# Reshaping a minibinder against a bacterial mRNA interferase

A phenylalanine sits on a loop of this bacterial mRNA interferase, beside a largely hydrophobic surface formed by strands and a C-terminal helix.

Target sequence: MKKDYRLWHDTKTKLNDADGRALFHEREIWWCALGSNVGFEQDGSGELFTRPVVILTKFNLDVCLVVPLTAKIKEGKYYHPVGDASGRDSVAILSQIRLVDRKRLAAKIATLEQKRYQQLLRAVVKACFPALQK

Starting minibinder, 63 residues: MSAEEAIKEAKEYLELIEKGKGSERTDAKFLALVIVAALMGAEKEAEKLLIKYEKIKEELEKQ

Predicted starting complex, target first:
């Protein structure tokens, strides 16, 4: 699997140096610069290394927990359908949740319906925080 | 936000849910705070709140 880490390094440097001030909220769907990562870690695509994500939780003005979306048909413990609010029928990849700085948030796409957001949060708890079950 | 703040706020939302004053937004806020608390190291407290939440939701469905 060949990844363009040098181009991502340049992009990451520009993101870090930029005066990023995106105002983001939970339940929003954003293009997020996930970059080029290692192995099966979720990457972004294109020249900006972006992928749609749902903002799950907000820690402060700068940092949030996100879950990447895919338009590919996927089923299983770590895949949760979220509907088409991103512009395409999408599935959240629960195993790929991660913390990101708001500087990675490029553009807002939409806001997930409240009921779908609640269901997504329950799915994250079940799949990613099994110690909280029982 | 600290684990203590997340737990305190989660308890407030849980009280609303217990009194039948909750909504889908209230449930989502509660769950989001439980996740934050767990990530910040308050797993046992987050687990206790989630267990109570599930029991409350079961009781509300009987009505």
């Amino acid at each position: 699997m060949k990844k363009d880490y040098r181009l991502w390094h340049d992009t990451k440097t520009k993101l870090n140096d930029a005066d990023g001030r995106a105002l983001f909220h939970e339940r929003e769907i954003w293009w997020c610069a996930l970059g080029s990562n290692v192995g099966f870690e979720q990457d972004g695509s294109g020249e900006l290394f972006t992928r749609p994500v749902v903002i799950l939780t907000k820690f402060n003005l700068d940092v949030c927990l996100v879950v990447p979306l895919t338009a590919k048909i996927k089923e299983g413990k770590y895949y949760h359908p979220v509907g088409d609010a991103s512009g395409r029928d999408s599935v959240a990849i629960l195993s790929q949740i991660r913390l990101v700085d708001r500087k990675r948030l490029a553009a807002k796409i939409a806001t997930l319906e409240q009921k779908r957001y609640q269901q997504l949060l329950r799915a994250v708890v079940k799949a990613c925080f099994p110690a909280l079950q029982k | 936000m600290s684990a203590e703040e997340a737990i305190k706020e989660a308890k407030e939302y849980l009280e609303l849910i217990e009194k039948g004053k909750g909504s889908e937004r209230t449930d989502a806020k509660f769950l989001a705070l439980v996740i934050v608390a767990a990530l910040m190291g308050a797993e046992k407290e987050a687990e206790k709140l989630l267990i109570k939440y599930e029991k409350i939701k079961e009781e509300l469905e009987k009505q």

That residue is the target's Phe59. The binder's second helix lies across the neighbouring surface, and its third reaches target Arg122 and Leu132. All structures and outcomes here come from computation, with nothing measured.

## Step 1: Leu31→Met

In the presence of Leu31→Met, predicted binding appears diminished. The leucine, on the binder's second helix, rests against target Leu121 and Arg122, whereas the methionine variant cannot be placed reliably. Methionine is also hydrophobic, so the cost may lie in its flexibility or shape.

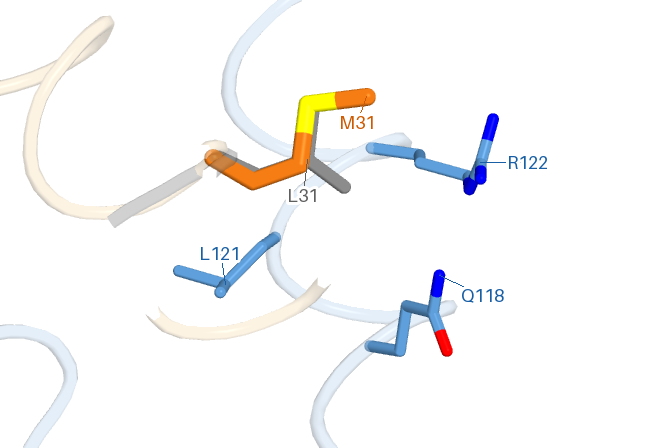
Leu31→Met beside target Gln118, Leu121 and Arg122, with the old side chain gray, the new one orange and target residues blue. Here and below, any dashes link polar atoms that lie close in one sampled model; some don't hold up in repeat predictions, and the text doesn't count them.

## Step 2: Leu31→Ile

Per the model, Leu31→Ile probably impairs recognition of the target. Again no dependable complex emerges. Isoleucine merely moves the branch nearer the backbone, which suggests that the surface at target Leu121 and Arg122 prefers leucine's particular shape.

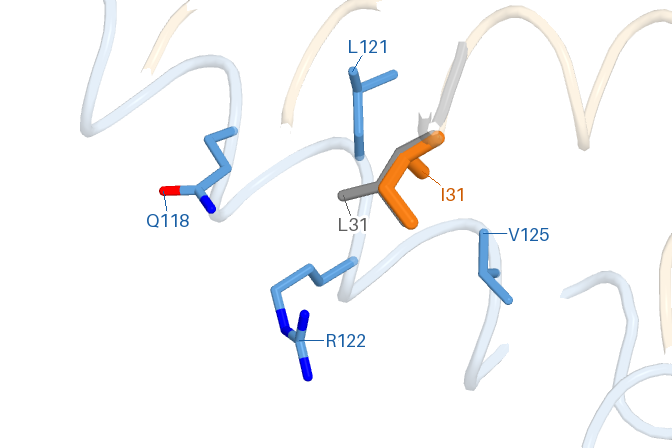
Leu31→Ile, overlaid on the earlier pose, with target Gln118, Leu121, Arg122 and Val125.

## Step 3: Val34→Pro

Val34→Pro gives a worse predicted binder. The valine only grazes target Leu132, and the variant's placement is uncertain. Proline lacks the backbone amide hydrogen a helix needs, so I suspect damage to the second helix itself.

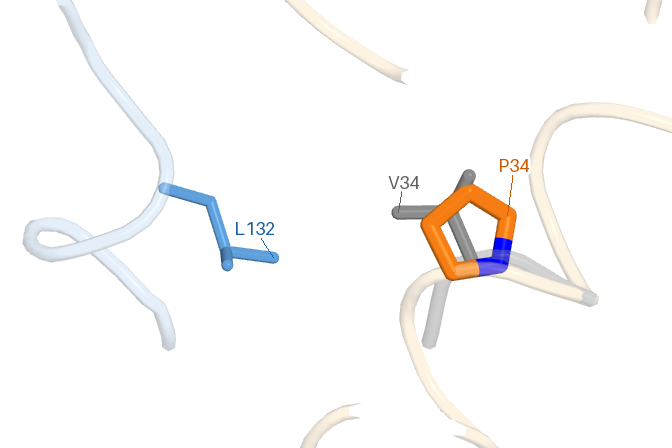
Val34→Pro, overlaid on the earlier pose, near target Leu132.

## Step 4: Ala28→Glu, Tyr53→Met and Glu54→Val

With Ala28→Glu, Tyr53→Met and Glu54→Val in place, computed binding is weaker than for the best design so far. Binder Ala28 nestles against target Tyr117 and Gln118. From the third helix, Tyr53 hydrogen-bonds to target Arg122 and Glu54 forms a salt bridge with it. The variant has no trustworthy pose. Removing the arginine's polar partners could be responsible, as could crowding at position 28.

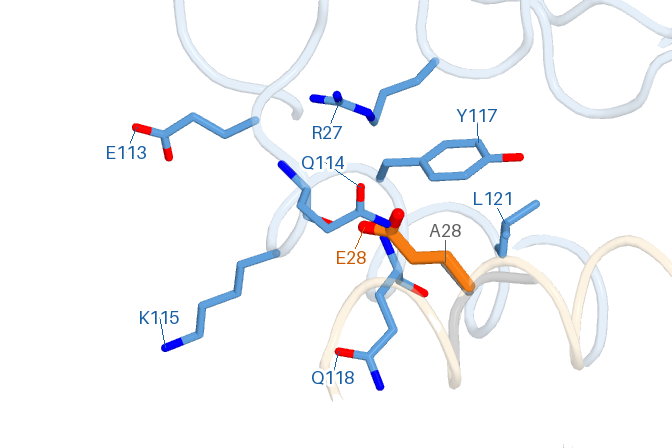
Ala28→Glu, overlaid on the earlier pose, among target residues including Gln114, Tyr117, Gln118 and Leu121.

## Step 5: Met40→Lys and Glu54→Arg

The variant with Met40→Lys and Glu54→Arg is expected to bind less tightly than the best design so far. Its geometry is unresolved, but both changes look unfavorable: lysine puts a charge where methionine meets target Phe59, and arginine sets like charge against target Arg122. Their effects cannot be separated.

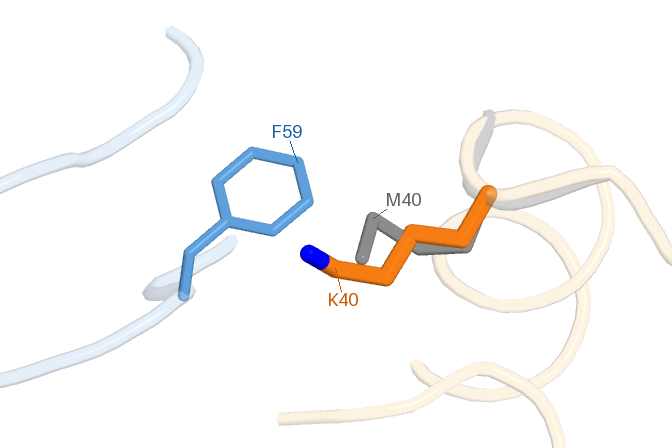
Met40→Lys, overlaid on the earlier pose, beside target Phe59.

## Step 6: Glu24→Trp

Modelled binding appears diminished in the presence of Glu24→Trp. The glutamate, early in the second helix, lies against target Lys115, while the tryptophan variant finds no convincing placement. A bulky ring may suit this polar edge less well than an acid does.

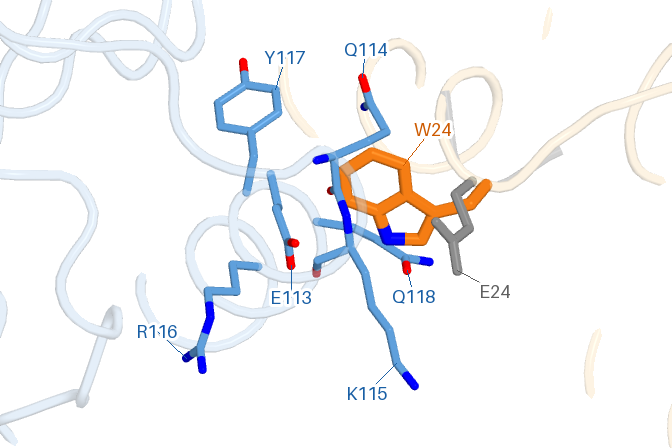
Glu24→Trp, overlaid on the earlier pose, with target Glu113 through Gln118.

## Step 7: Lys29→Arg

The model suggests that Lys29→Arg probably impairs recognition. The binder's lysine forms a salt bridge with target Glu26. Arginine keeps the charge yet yields no reliable pose, so the contacts leave this unexplained. The starting sequence is still the best design so far.

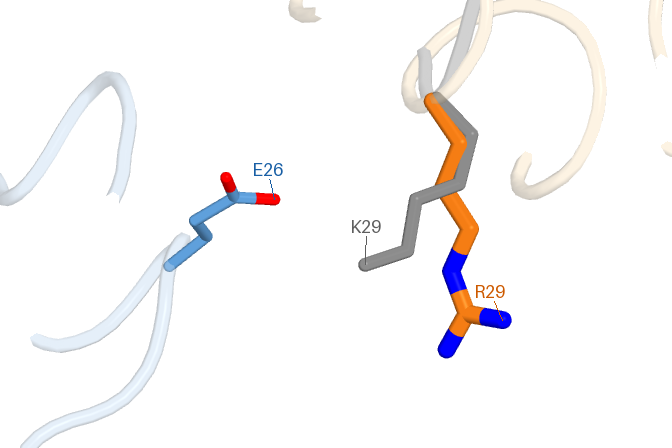
Lys29→Arg, overlaid on the earlier pose, near target Glu26.

## Step 8: Ala28→Asn, Val34→Leu and Lys57→Glu

Ala28→Asn, Val34→Leu and Lys57→Glu together make a better predicted binder, and all are carried forward. Binder Asn28 keeps alanine's contacts with target Tyr117 and Gln118 and adds hydrogen bonds to Gln118 and Gln114, including the latter's backbone. Binder Leu34 still only brushes target Leu132, and position 57 has no lasting contact before or after. Meanwhile, binder Glu24 loses target Lys115, and binder Asp27 loses target Gln118. The new amide is the likeliest contributor, though it is not tested alone.

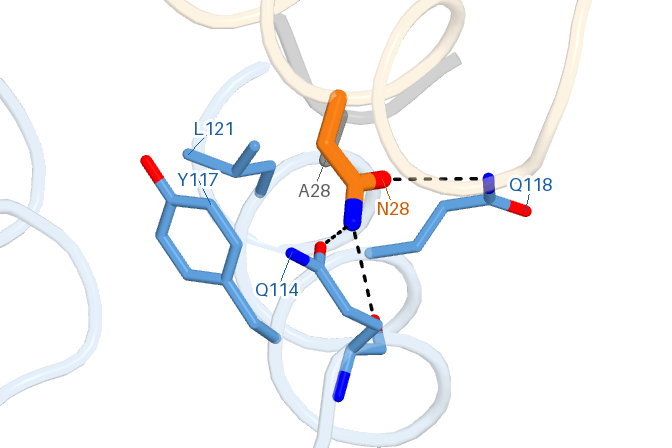
Ala28→Asn with target Gln114, Tyr117, Gln118 and Leu121.

## Step 9: Glu43→Gln and Ala46→Gly

With Glu43→Gln and Ala46→Gly in place, predicted binding is stronger than for the best design so far, and both stay. Beforehand, these third-helix positions hardly reach the target. Now binder Gln43 hydrogen-bonds to the backbone of target Cys128 and leans on Phe129, which the glycine just skims. Unlike glutamate, glutamine can donate a hydrogen bond, a plausible source of the pair's gain.

Contacts also rearrange along the second helix. Binder Asn28, Leu31 and Leu39 gain target Leu121, Val125 and Ile97 respectively, while Asn28 loses its bond to the backbone of target Gln114 and binder Ile35 leaves target Thr57 and Phe129.

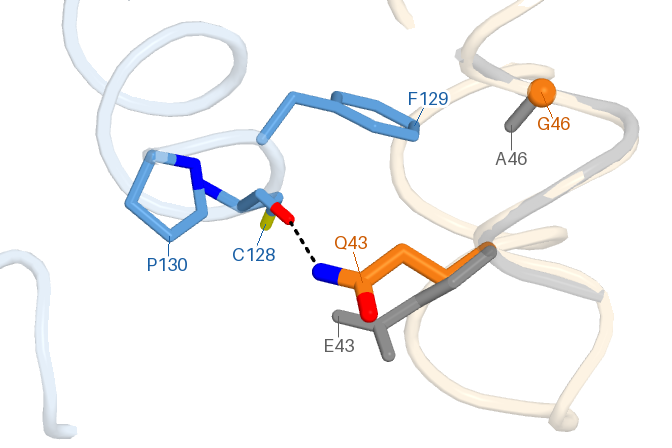
Glu43→Gln and Ala46→Gly, with the old binder overlaid on the new pose, near target Cys128, Phe129 and Pro130.

## Step 10: Asn28→Val

The Asn28→Val variant is predicted to bind far less tightly than the best design so far. The asparagine sits against target Tyr117 and Leu121; with valine, no credible complex forms. Valine branches close to the helix backbone and its side chain cannot hydrogen-bond, and either feature could matter.

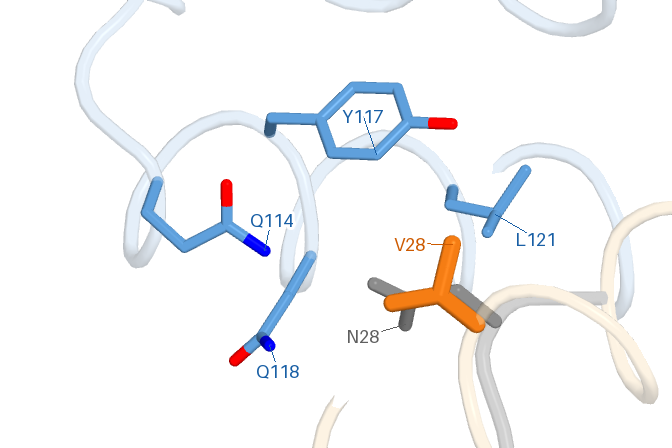
Asn28→Val with target Gln114, Tyr117, Gln118 and Leu121.

## Step 11: Leu39→Val

In the presence of Leu39→Val, computed binding appears essentially unaffected, so leucine stays. The shorter side chain gives up contact with target Leu65 and Ile97, while binder Glu57 gains a salt bridge to target Arg122. Either these changes offset each other or the lost packing contributes little.

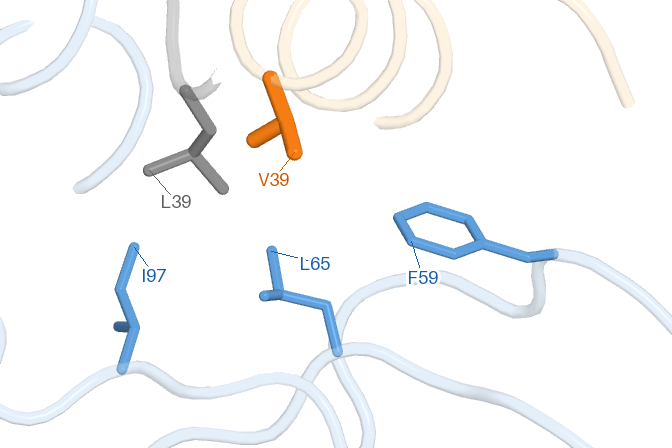
Leu39→Val with target Phe59, Leu65 and Ile97.

## Step 12: Ala32→Gly

Per the model, Ala32→Gly probably enhances recognition, and it is kept. Alanine presses on target Thr57, whereas glycine only skims Thr57, Phe59 and Leu65. Binder Lys29 gains a hydrogen bond to the backbone of target Lys58, binder Leu33 meets target Phe59, and binder Glu57 pairs with target Arg122, although binder Leu39 loses target Leu65. Glycine usually destabilizes a helix, but removing the methyl may let its neighbours settle closer.

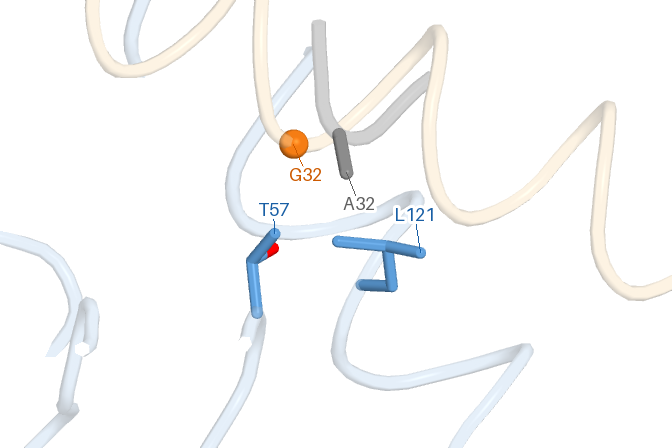
Ala32→Gly with target Thr57 and Leu121.

## Step 13: Lys55→Glu

Lys55→Glu brings no real change in predicted binding and is not retained. Neither side chain engages the target consistently from this third-helix position, which probably explains why reversing the charge is tolerated.

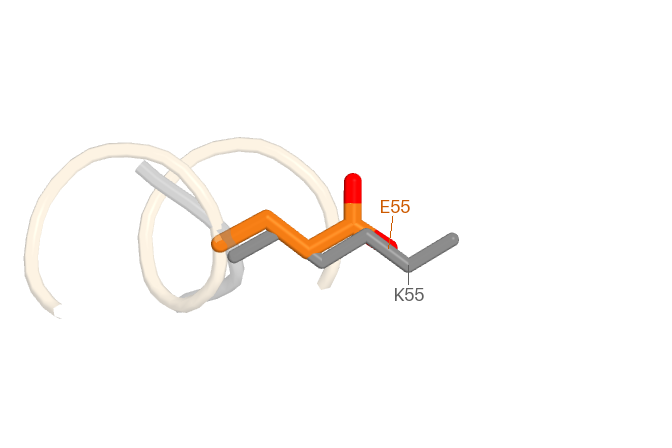
Lys55→Glu, with no target residue near enough to draw.

## Step 14: Leu31→Asn, Ile35→Phe and Leu39→Phe

With Leu31→Asn, Ile35→Phe and Leu39→Phe in place, modelled binding is far weaker than for the best design so far. The original side chains form a hydrophobic ridge: Leu31 meets target Leu121, Arg122 and Val125, Ile35 meets target Leu65, Val124 and Val125, and Leu39 meets target Ile97. The variant cannot be positioned with confidence. A buried amide, oversized rings or both could be to blame.

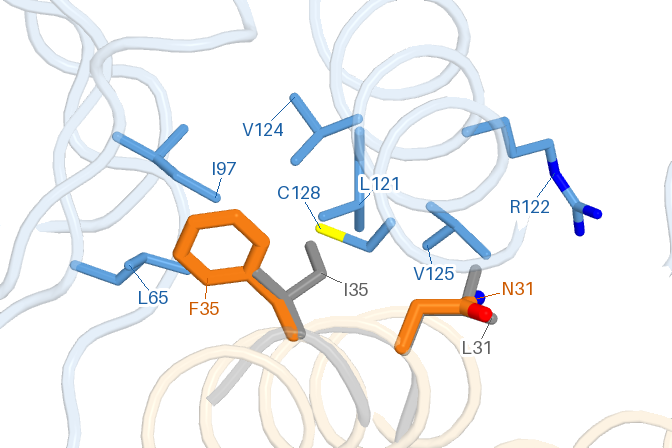
Ile35→Phe and Leu31→Asn, overlaid on the earlier pose, among target residues including Leu65, Leu121, Val124 and Val125.

## Step 15: Lys29→Tyr

The Lys29→Tyr variant is expected to bind more tightly than the best design so far, and replaces it. Lysine's salt bridge to target Glu26 and hydrogen bond to the backbone of target Lys58 give way to a ring lying against target Thr57 and Phe59. Binder Glu57 also loses its bridge to target Arg122. Aromatic packing apparently outweighs these polar interactions, perhaps because they must compete with water.

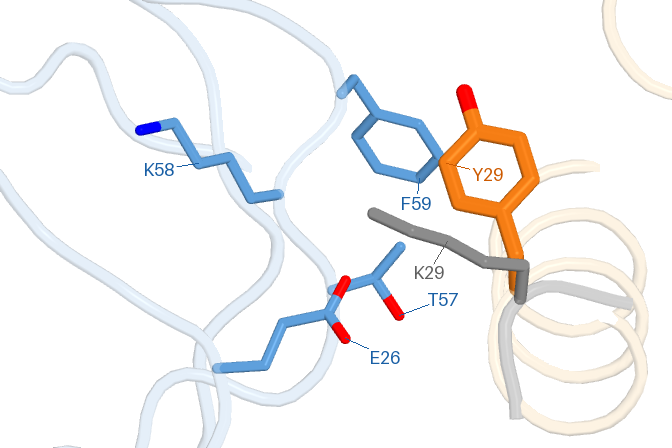
Lys29→Tyr with target Glu26, Thr57, Lys58 and Phe59.

## Step 16: Asn28→Ser, Leu39→Val and Glu47→Trp

In the presence of Asn28→Ser, Leu39→Val and Glu47→Trp, predicted binding appears greatly diminished, and none is kept. Binder Asn28 hydrogen-bonds to target Gln118, Leu39 touches target Ile97, and Glu47 lies against target Phe129 and Leu132. The variant's arrangement is uncertain. Since Leu39→Val is tolerated in an earlier background, suspicion falls on serine's shorter reach or tryptophan's bulk.

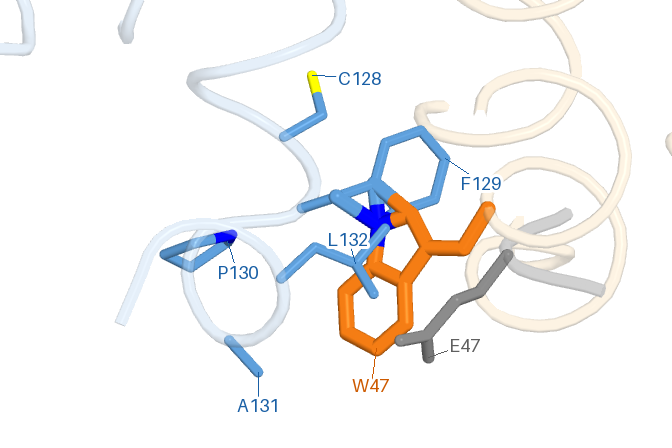
Glu47→Trp with target Cys128 through Leu132.

## The resulting design

The overall best design comes from step 15: MSAEEAIKEAKEYLELIEKGKGSERTDNYFLGLLIVAALMGAQKEGEKLLIKYEKIEEELEKQ

It carries Ala28→Asn, Lys29→Tyr, Ala32→Gly, Val34→Leu, Glu43→Gln, Ala46→Gly and Lys57→Glu. Its interface is confidently modelled, and its predicted binding is far better than at the start.

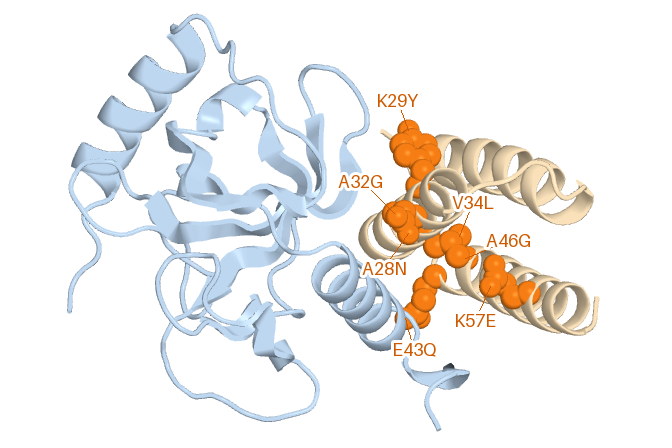
The final complex, with the target pale blue, the binder pale orange and the changed side chains as orange spheres.

## What this target wants

The predictions favor an aliphatic ridge on the binder's second helix, with Leu31 and Ile35 covering the surface around target Leu121 and Val125. Binder position 39 accepts leucine or valine. Around target Phe59, they favor tyrosine at binder position 29 and glycine at 32, with Leu33 and Val36 adding hydrophobic contact.

At the ends of the patch, the preferred design uses neutral amides: binder Asn28 for target Gln118, and binder Gln43, tested only together with Gly46, for the backbone of target Cys128. On the third helix, Glu47, Leu50 and Ile51 surround target Leu132, and Tyr53 hydrogen-bonds to target Arg122.

The predictions disfavor methionine or isoleucine at binder position 31, valine at 28, arginine at 29, proline at 34 and tryptophan at 24. More tentatively, since the evidence comes from combined substitutions, they argue against polar or bulky residues in the ridge, a charge at 40, tryptophan at 47 and removing the partners of target Arg122.